# Fitting a minibinder to a plant dehydratase

The surface this binder covers is a mostly hydrophobic patch where a helix, the edge of a sheet and several loops meet, with a few acidic side chains among them. It belongs to a 3-hydroxyacyl-[acyl-carrier-protein] dehydratase from Pentapetalae, an enzyme of fatty acid synthesis. All structures and binding effects here are computed, and none has been measured.

Target sequence: MFVCSFRFPFLLVDRVIEYNPGVSAVAIKNVTINDNFFPGHFPERPIMPGVLMVEAMAQVGGLVMLQPEVGGNKASFFFAGIDKVRFRKPVIAGDTLVMRMTLVKLQKRFGIAKMEGKAYVGTDVVCEGEFLMAMGQES

Starting binder, 91 residues: SMIMRFMGFLSLPRAAVEGYPEGSENWRELKKVYDKMVKEFEKFLETGKIDFERMKRILREAAERTNPEAAFVLGFMLGKAEEMEEAAKRQ

Folding the sequences together gives this model.
């Protein structure tokens, strides 16, 4: 069996609906049958994999940490981990996933940001966790 | 740093394993691969070098031998390993 795995996934955020740089962001992903989380397969239960939820939330977190470039100064943060993760309810095709990422602590000396993440379908929390984002240096 | 990138990489399969009932098929398949990736991280800490070809081979072979749900997670991990390899080339 061939697994088409090389480019999973690029962008998982459909729309940003609230954006407070350096503070928080809220974004959505419409989970559709066309997302085809199981290529070449017709699953009886098209459940969104938890790792995709974490990746989508991390992308939202990256938006919170996005810094404007000023005179060659730039900071880019990357996903460095998740702790206390809970997947509380399955997310299925037809759901709208709402993701809130909030900066909790920024340790500027070490280039480390701790964020709280929660994802919702309707009023239900479906995923939550503590995200660690780290500053990358490129020259 | 590559240490931070590798730690982030490891946190994803760790989270995925915890999302399945202990002892379930998906738990067992993902746990085996997670443990192998932890050993690769330990080698990295000891030697300063990451064997990306070995990591990718482990992930690819595991994905090819398992059920479609676990295979998707392992393919996702393979993509993350490729991203980490690209980051290493830029440093």
């Amino acid at each position: 069996m061939f697994v088409c795995s090389f480019r999973f996934p690029f962008l998982l955020v459909d729309r940003v609906i609230e954006y407070n740089p350096g503070v928080s962001a809220v974004a959505i992903k419409n989970v559709t049958i066309n997302d085809n989380f199981f290529p070449g397969h017709f699953p009886e239960r098209p459940i969104m994999p938890g790792v995709l939820m974490v990746e989508a939330m991390a992308q939202v977190g990256g938006l919170v940490m996005l810094q404007p470039e000023v005179g060659g100064n730039k900071a880019s943060f990357f996903f460095a981990g998740i702790d206390k993760v809970r997947f509380r309810k399955p997310v299925i095709a037809g759901d709208t996933l709402v993701m809130r990422m909030t900066l909790v602590k920024l340790q500027k000396r070490f280039g480390i940001a701790k964020m709280e993440g929660k994802a919702y379908v309707g009023t239900d929390v479906v995923c939550e966790g503590e995200f660690l984002m780290a500053m990358g240096q490129e020259s | 740093s590559m240490i931070m990138r590798f730690m982030g990489f490891l946190s994803l399969p760790r989270a995925a394993v915890e999302g399945y009932p202990e002892g379930s098929e998906n738990w067992r398949e993902l746990k085996k691969v997670y443990d192998k990736m932890v050993k690769e991280f330990e080698k990295f800490l000891e030697t300063g070098k990451i064997d990306f070809e070995r990591m990718k081979r482990i992930l690819r072979e595991a994905a090819e031998r398992t059920n479609p749900e676990a295979a998707f997670v392992l393919g996702f991990m393979l993509g993350k390993a490729e991203e980490m390899e690209e980051a290493a080339k830029r440093q």

The binder's helix 1 lies along the target strand from F78 to D83, while helix 4 sits by target V51 and E55. Each variant is compared with the template, the best design so far, and its mutations carry forward only if it replaces that template.

## 1. F76I

Problem: Can a branched side chain replace a ring in helix 4?

Solution: F76I is predicted to weaken binding and is dropped. Binder F76 rests against target F8, V51 and E55, whereas the variant cannot be placed reliably on the target. Isoleucine probably lacks the reach and flat face to fill this space.

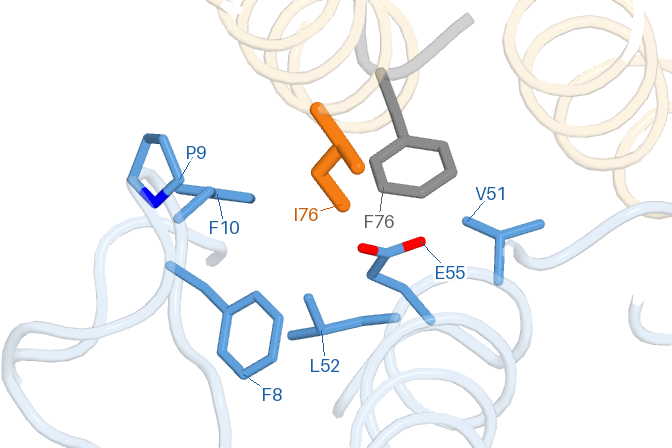
F76I near target F8, V51 and E55, with the old side chain gray, the new one orange and target residues blue. Here and below, any dashes link polar atoms that lie close in one sampled model; the text follows the consensus of the predictions, so the two can differ.

## 2. M4I and R5Y

Problem: What happens when two neighbors early in helix 1 change together?

Solution: With M4I and R5Y, the design is predicted to bind worse, so neither stays. Binder M4 lies against target F78, I112 and A134, and binder R5 also leans on F78. The variant's position on the target is uncertain, and this pair alone cannot show which mutation is responsible.

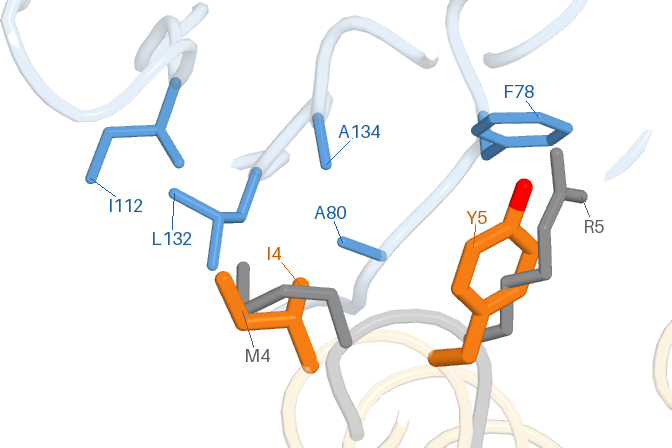
M4I and R5Y near target F78, I112 and A134.

## 3. G75R

Problem: How does arginine compare with glycine inside helix 4?

Solution: G75R is predicted to improve binding and enters the template. The glycine only grazes target F8, and the arginine finds no lasting partner, so contacts do not explain the gain. Arginine favors a helix more than glycine does and may steady this one.

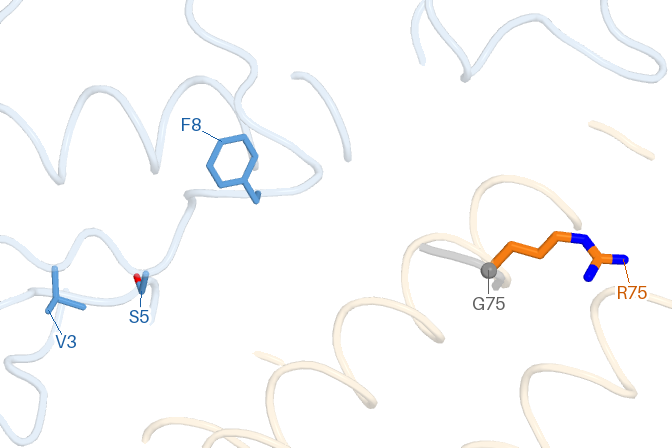
G75R near target V3, S5 and F8.

## 4. G19S

Problem: Does a small side chain at the end of helix 1 matter?

Solution: For G19S the predicted effect is positive, and it is kept. Serine settles against target F87, which glycine hardly reaches. That closer fit plausibly outweighs a contact lost elsewhere, between binder P68 and target H41.

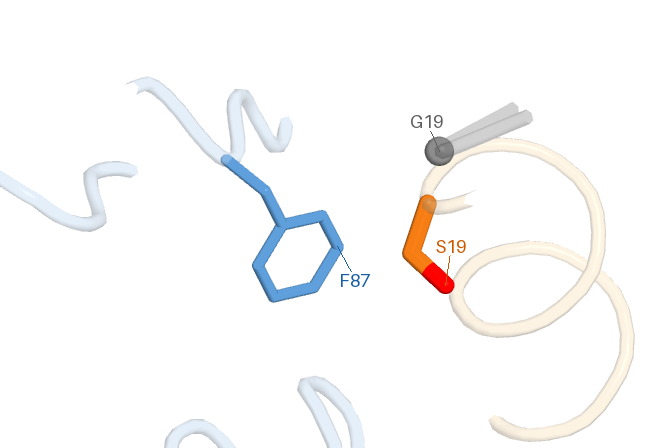
G19S beside target F87.

## 5. E86D

Problem: What does a shorter acid do late in helix 4?

Solution: E86D leaves predicted binding about the same, and the template stands. Aspartate forms a salt bridge with target R7, where glutamate has no steady partner. Exposed charge pairs often gain little because water competes for both ends, which may apply here.

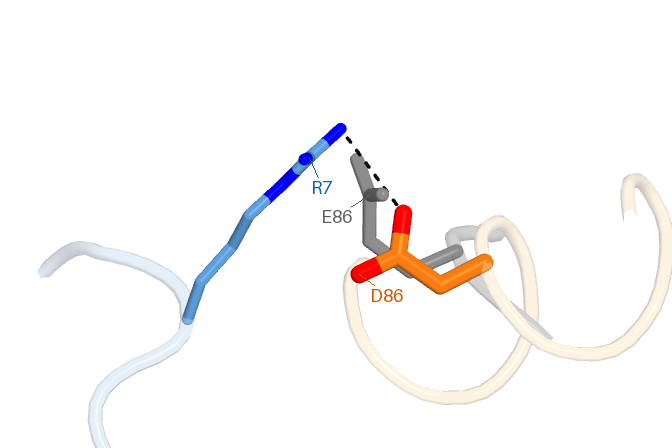
E86D beside target R7.

## 6. E86Q

Problem: And if that position loses its charge?

Solution: E86Q has a neutral predicted effect and is not adopted. Neither glutamate nor glutamine holds on to the target. Both variants here suggest that charge at binder position 86 matters little.

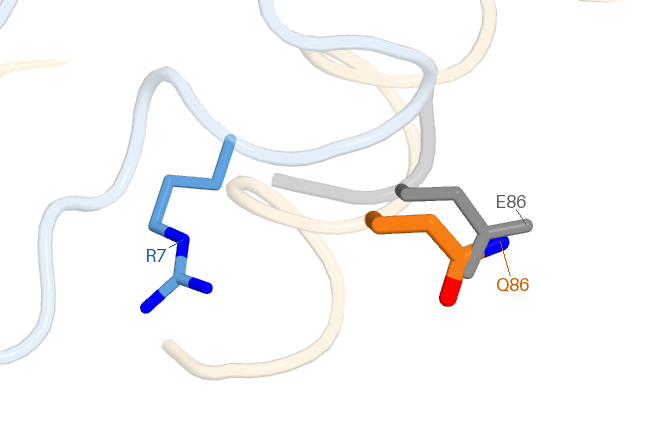
E86Q near target R7.

## 7. G8F

Problem: What does an aromatic ring do in place of glycine in helix 1?

Solution: G8F is predicted to impair binding severely and is discarded. Binder G8 skims target F79, A80 and G81, and with phenylalanine there, no dependable bound arrangement emerges. The helix probably passes too close to the strand to leave room for a ring.

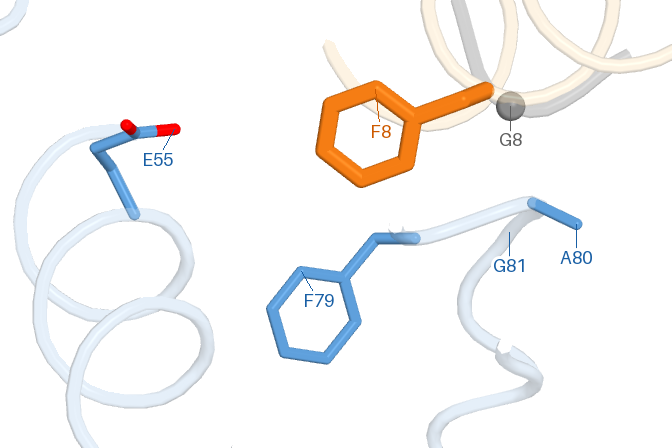
G8F near target F79, A80 and G81.

## 8. M77F

Problem: How does a rigid ring compare with flexible methionine in helix 4?

Solution: M77F is predicted to boost binding greatly and joins the template. Methionine has no steady hold on the target, while phenylalanine meets target V51. Binder F72 meanwhile loses touch with target P49. The new contact may contribute, but a less flexible hydrophobic residue could also help by firming up the binder's own packing.

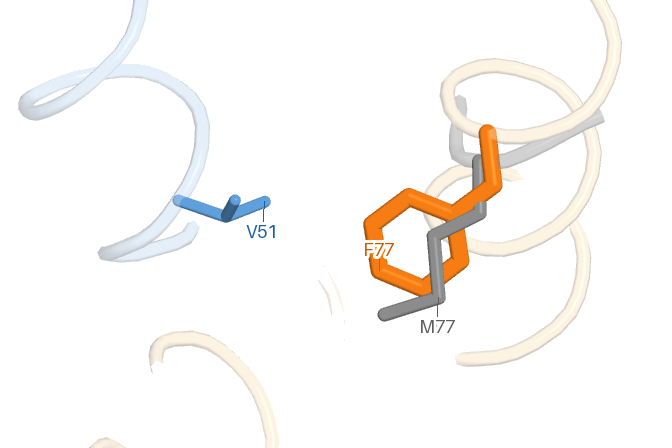
M77F beside target V51.

## 9. M7K and E18K

Problem: What do two lysines do in helix 1?

Solution: Together, M7K and E18K are predicted to strengthen binding, and both carry forward. Binder position 7 only brushes target A80, before and after. Binder E18 scarcely reaches target V85, but K18 rests on it and hydrogen bonds to its backbone, as a lysine amine can with a carbonyl. That is a plausible source of the gain, though neither mutation is tested alone.

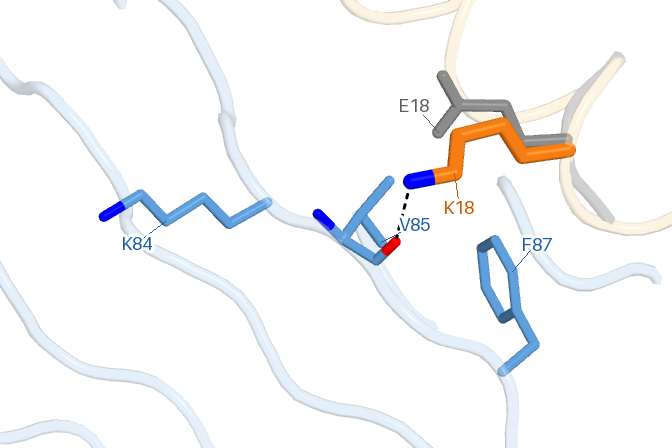
E18K near target K84, V85 and F87.

## 10. E83A

Problem: What if a helix 4 glutamate is trimmed to alanine?

Solution: E83A is predicted to bind about as well as the template, which stays. Neither side chain engages the target steadily. The backbone hydrogen bond between binder G8 and target A80 disappears at no evident cost.

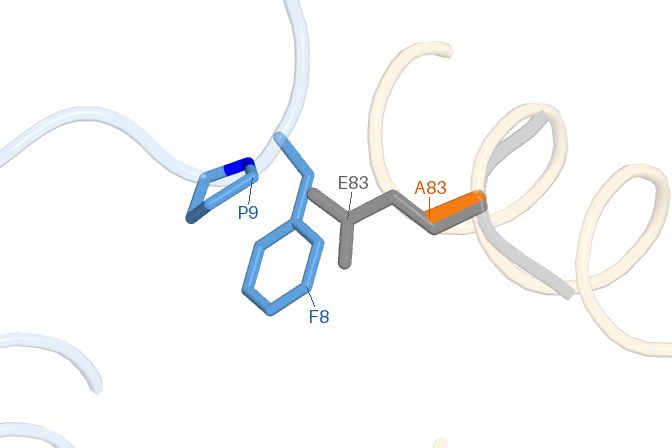
E83A near target F8 and P9.

## 11. F76G

Problem: What happens with no side chain at binder position 76?

Solution: F76G is predicted to diminish binding sharply and is rejected. In this template the ring lies against target V51, L52 and E55, and glycine keeps none of those contacts. It probably leaves a cavity and loosens the helix. Together with F76I, this argues for a large, flat side chain here.

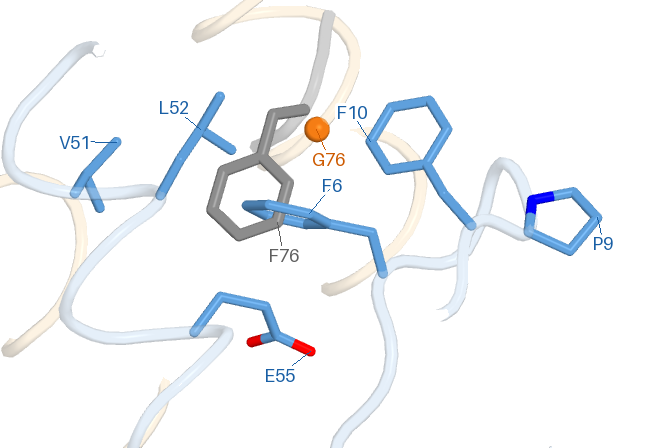
F76G near target V51, L52 and E55.

## 12. E82K and A87V

Problem: What comes of a charge reversal and a little more bulk late in helix 4?

Solution: E82K with A87V makes little difference to predicted binding, so both are left behind. Neither binder position has a lasting target contact before or after, which likely explains the tolerance.

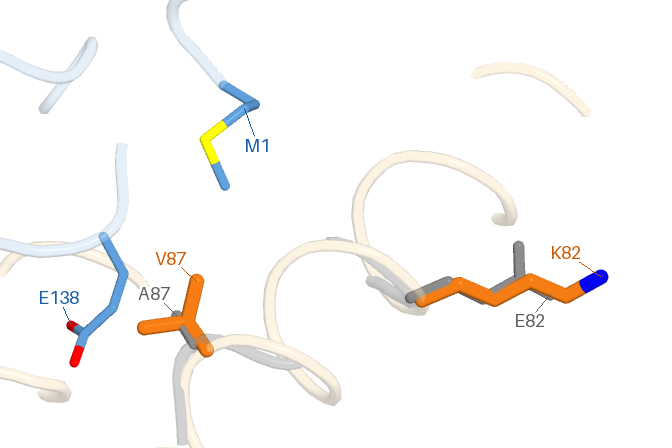
E82K and A87V near target M1 and E138.

## 13. M4I

Problem: How does isoleucine at binder position 4 fare alone?

Solution: M4I is predicted to leave binding essentially unchanged and is not kept. Isoleucine retains target F78 but loses methionine's contacts with I112 and A134, and the bond from binder G8 to target A80 also goes. This casts suspicion on R5Y, or the combination, in variant 2, although the template has changed since then.

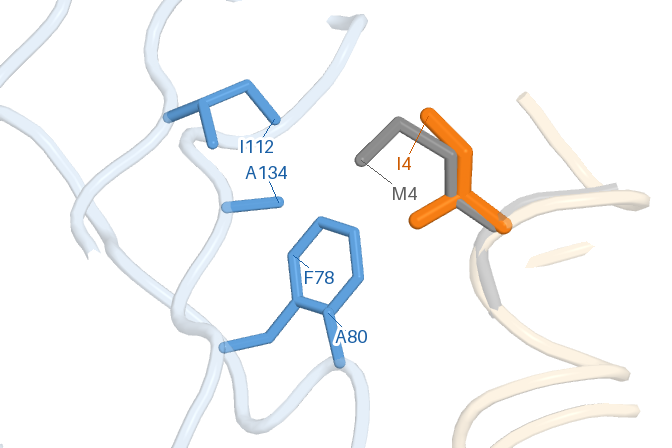
M4I near target F78, I112 and A134.

## 14. L12D

Problem: Can an acid replace a leucine midway along helix 1?

Solution: The L12D variant is predicted to bind far worse and is set aside. Leucine nestles against target V51 and F79. Aspartate still touches V51, but loses F79 and brings its negative charge close to target E55. Repulsion and the cost of burying a charge probably act together.

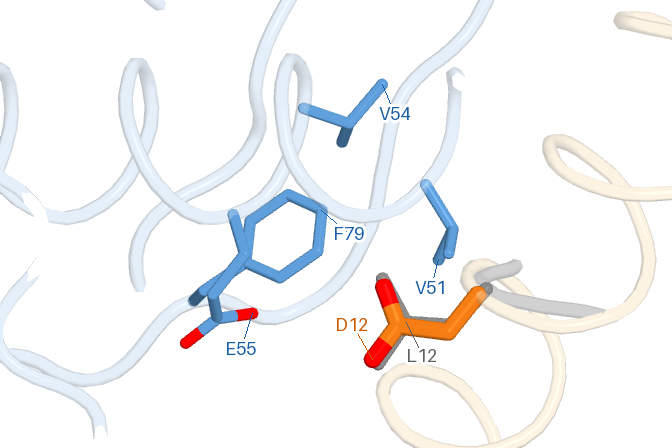
L12D near target V51, E55 and F79.

## 15. I3P

Problem: What does proline do near the start of helix 1?

Solution: I3P barely shifts predicted binding, and the template is retained. Neither residue has a steady target contact, though binder G8 again loses its bond to target A80. Proline is often tolerated in a helix's first turn, which may be why it passes here.

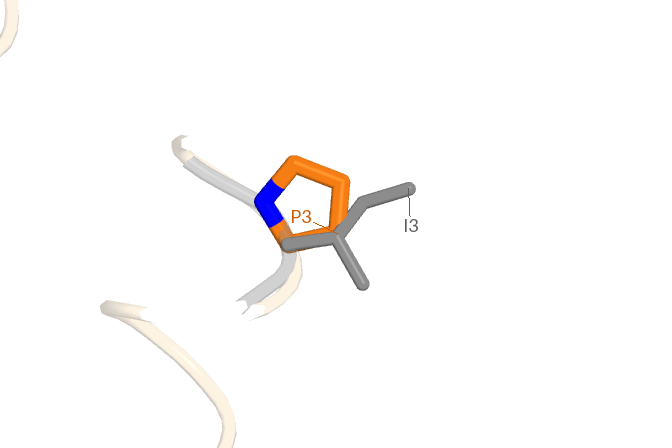
I3P, with no target residue close enough to be drawn.

## 16. F77L

Problem: How does leucine compare with phenylalanine at binder position 77?

Solution: For F77L the predicted effect is roughly neutral, so phenylalanine stays. Leucine gives up the contact with target V51, and the bond between binder G8 and target A80 is lost too. Touching V51 therefore seems insufficient to explain the gain from M77F. Both residues may support the binder's packing better than methionine does.

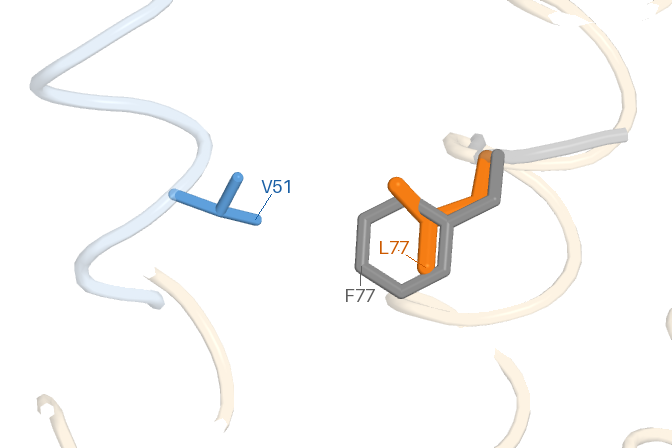
F77L near target V51.

## 17. V73T

Problem: What if a helix 4 valine trades a methyl for a hydroxyl?

Solution: V73T is predicted to weaken binding and goes no further. Valine touches target P49 and V51, and threonine keeps only V51. Binder F72 picks up target P49 but loses N36, while binder A16 loses target V51. The shapes are similar, so a polar group in this oily spot is the likely cause.

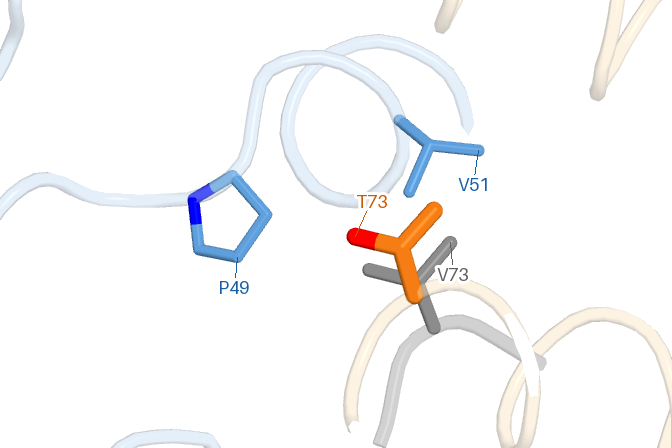
V73T beside target P49 and V51.

## 18. R57K

Problem: Does swapping one basic residue for another in helix 3 matter?

Solution: R57K brings no appreciable change in predicted binding and is passed over. Neither side chain has a steady target partner. Binder R14 loses its hydrogen bond to the backbone of target I82, apparently without penalty.

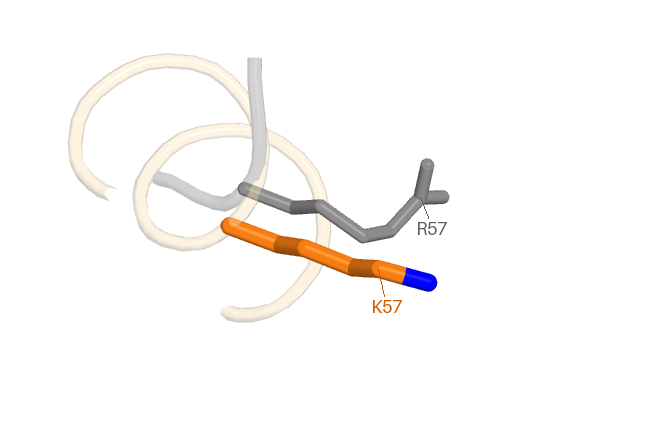
R57K, with no target residue close enough to be drawn.

## 19. M4Y

Problem: What does an aromatic side chain do at binder position 4?

Solution: M4Y is predicted to bind much like the template, which remains in place. Tyrosine keeps methionine's contacts with target F78, I112 and A134 and adds A80 and L132, while binder A15 gains target F87. The wider contact brings no predicted benefit, suggesting that this patch accepts several hydrophobic shapes.

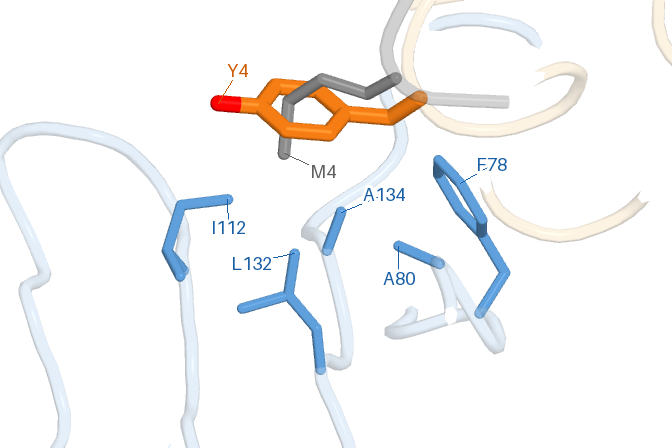
M4Y near target F78, A80, I112, L132 and A134.

## The final design

The best design overall is variant 9, carrying M7K, E18K, G19S, G75R and M77F. It is predicted to bind far better than the start, and its interface is modelled with confidence.

Final sequence: SMIMRFKGFLSLPRAAVKSYPEGSENWRELKKVYDKMVKEFEKFLETGKIDFERMKRILREAAERTNPEAAFVLRFFLGKAEEMEEAAKRQ

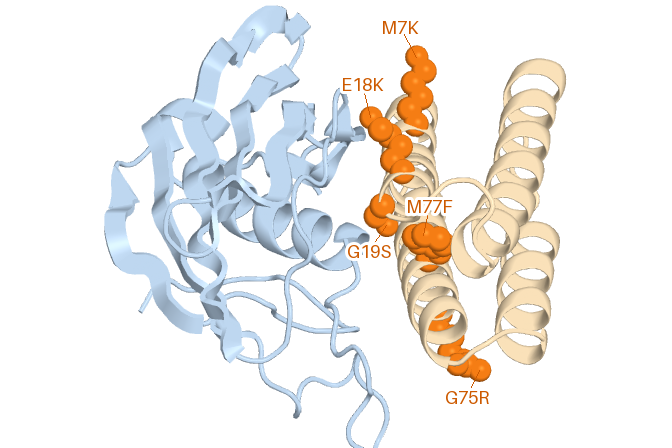
The final complex, with the target pale blue, the binder pale orange and side chains that differ from the start as orange spheres.

## What this target wants

The predictions favor a hydrophobic cluster around target V51, built from binder L12, V73 and F76, with phenylalanine or leucine at binder position 77. Beside it, binder F72 covers target F10, N36, F37 and L52, and binder K80 pairs with target E55, though neither binder residue is varied.

Along the target strand, they favor glycine at binder position 8 and accept methionine, isoleucine or tyrosine at position 4. Binder S11 and R14 hydrogen bond to the backbone of target I82, and R14 also pairs with target D83. Further along, the preferred design has serine against target F87 and a lysine, introduced together with M7K, at target V85. Arginine is favored over glycine at binder position 75, despite having no steady target contact.

The predictions argue against bulk at binder position 8, an acid at 12, a polar group at 73, a smaller side chain at 76, and M4I combined with R5Y. The changes tried at binder positions 3, 57, 82, 83, 86 and 87 make little predicted difference.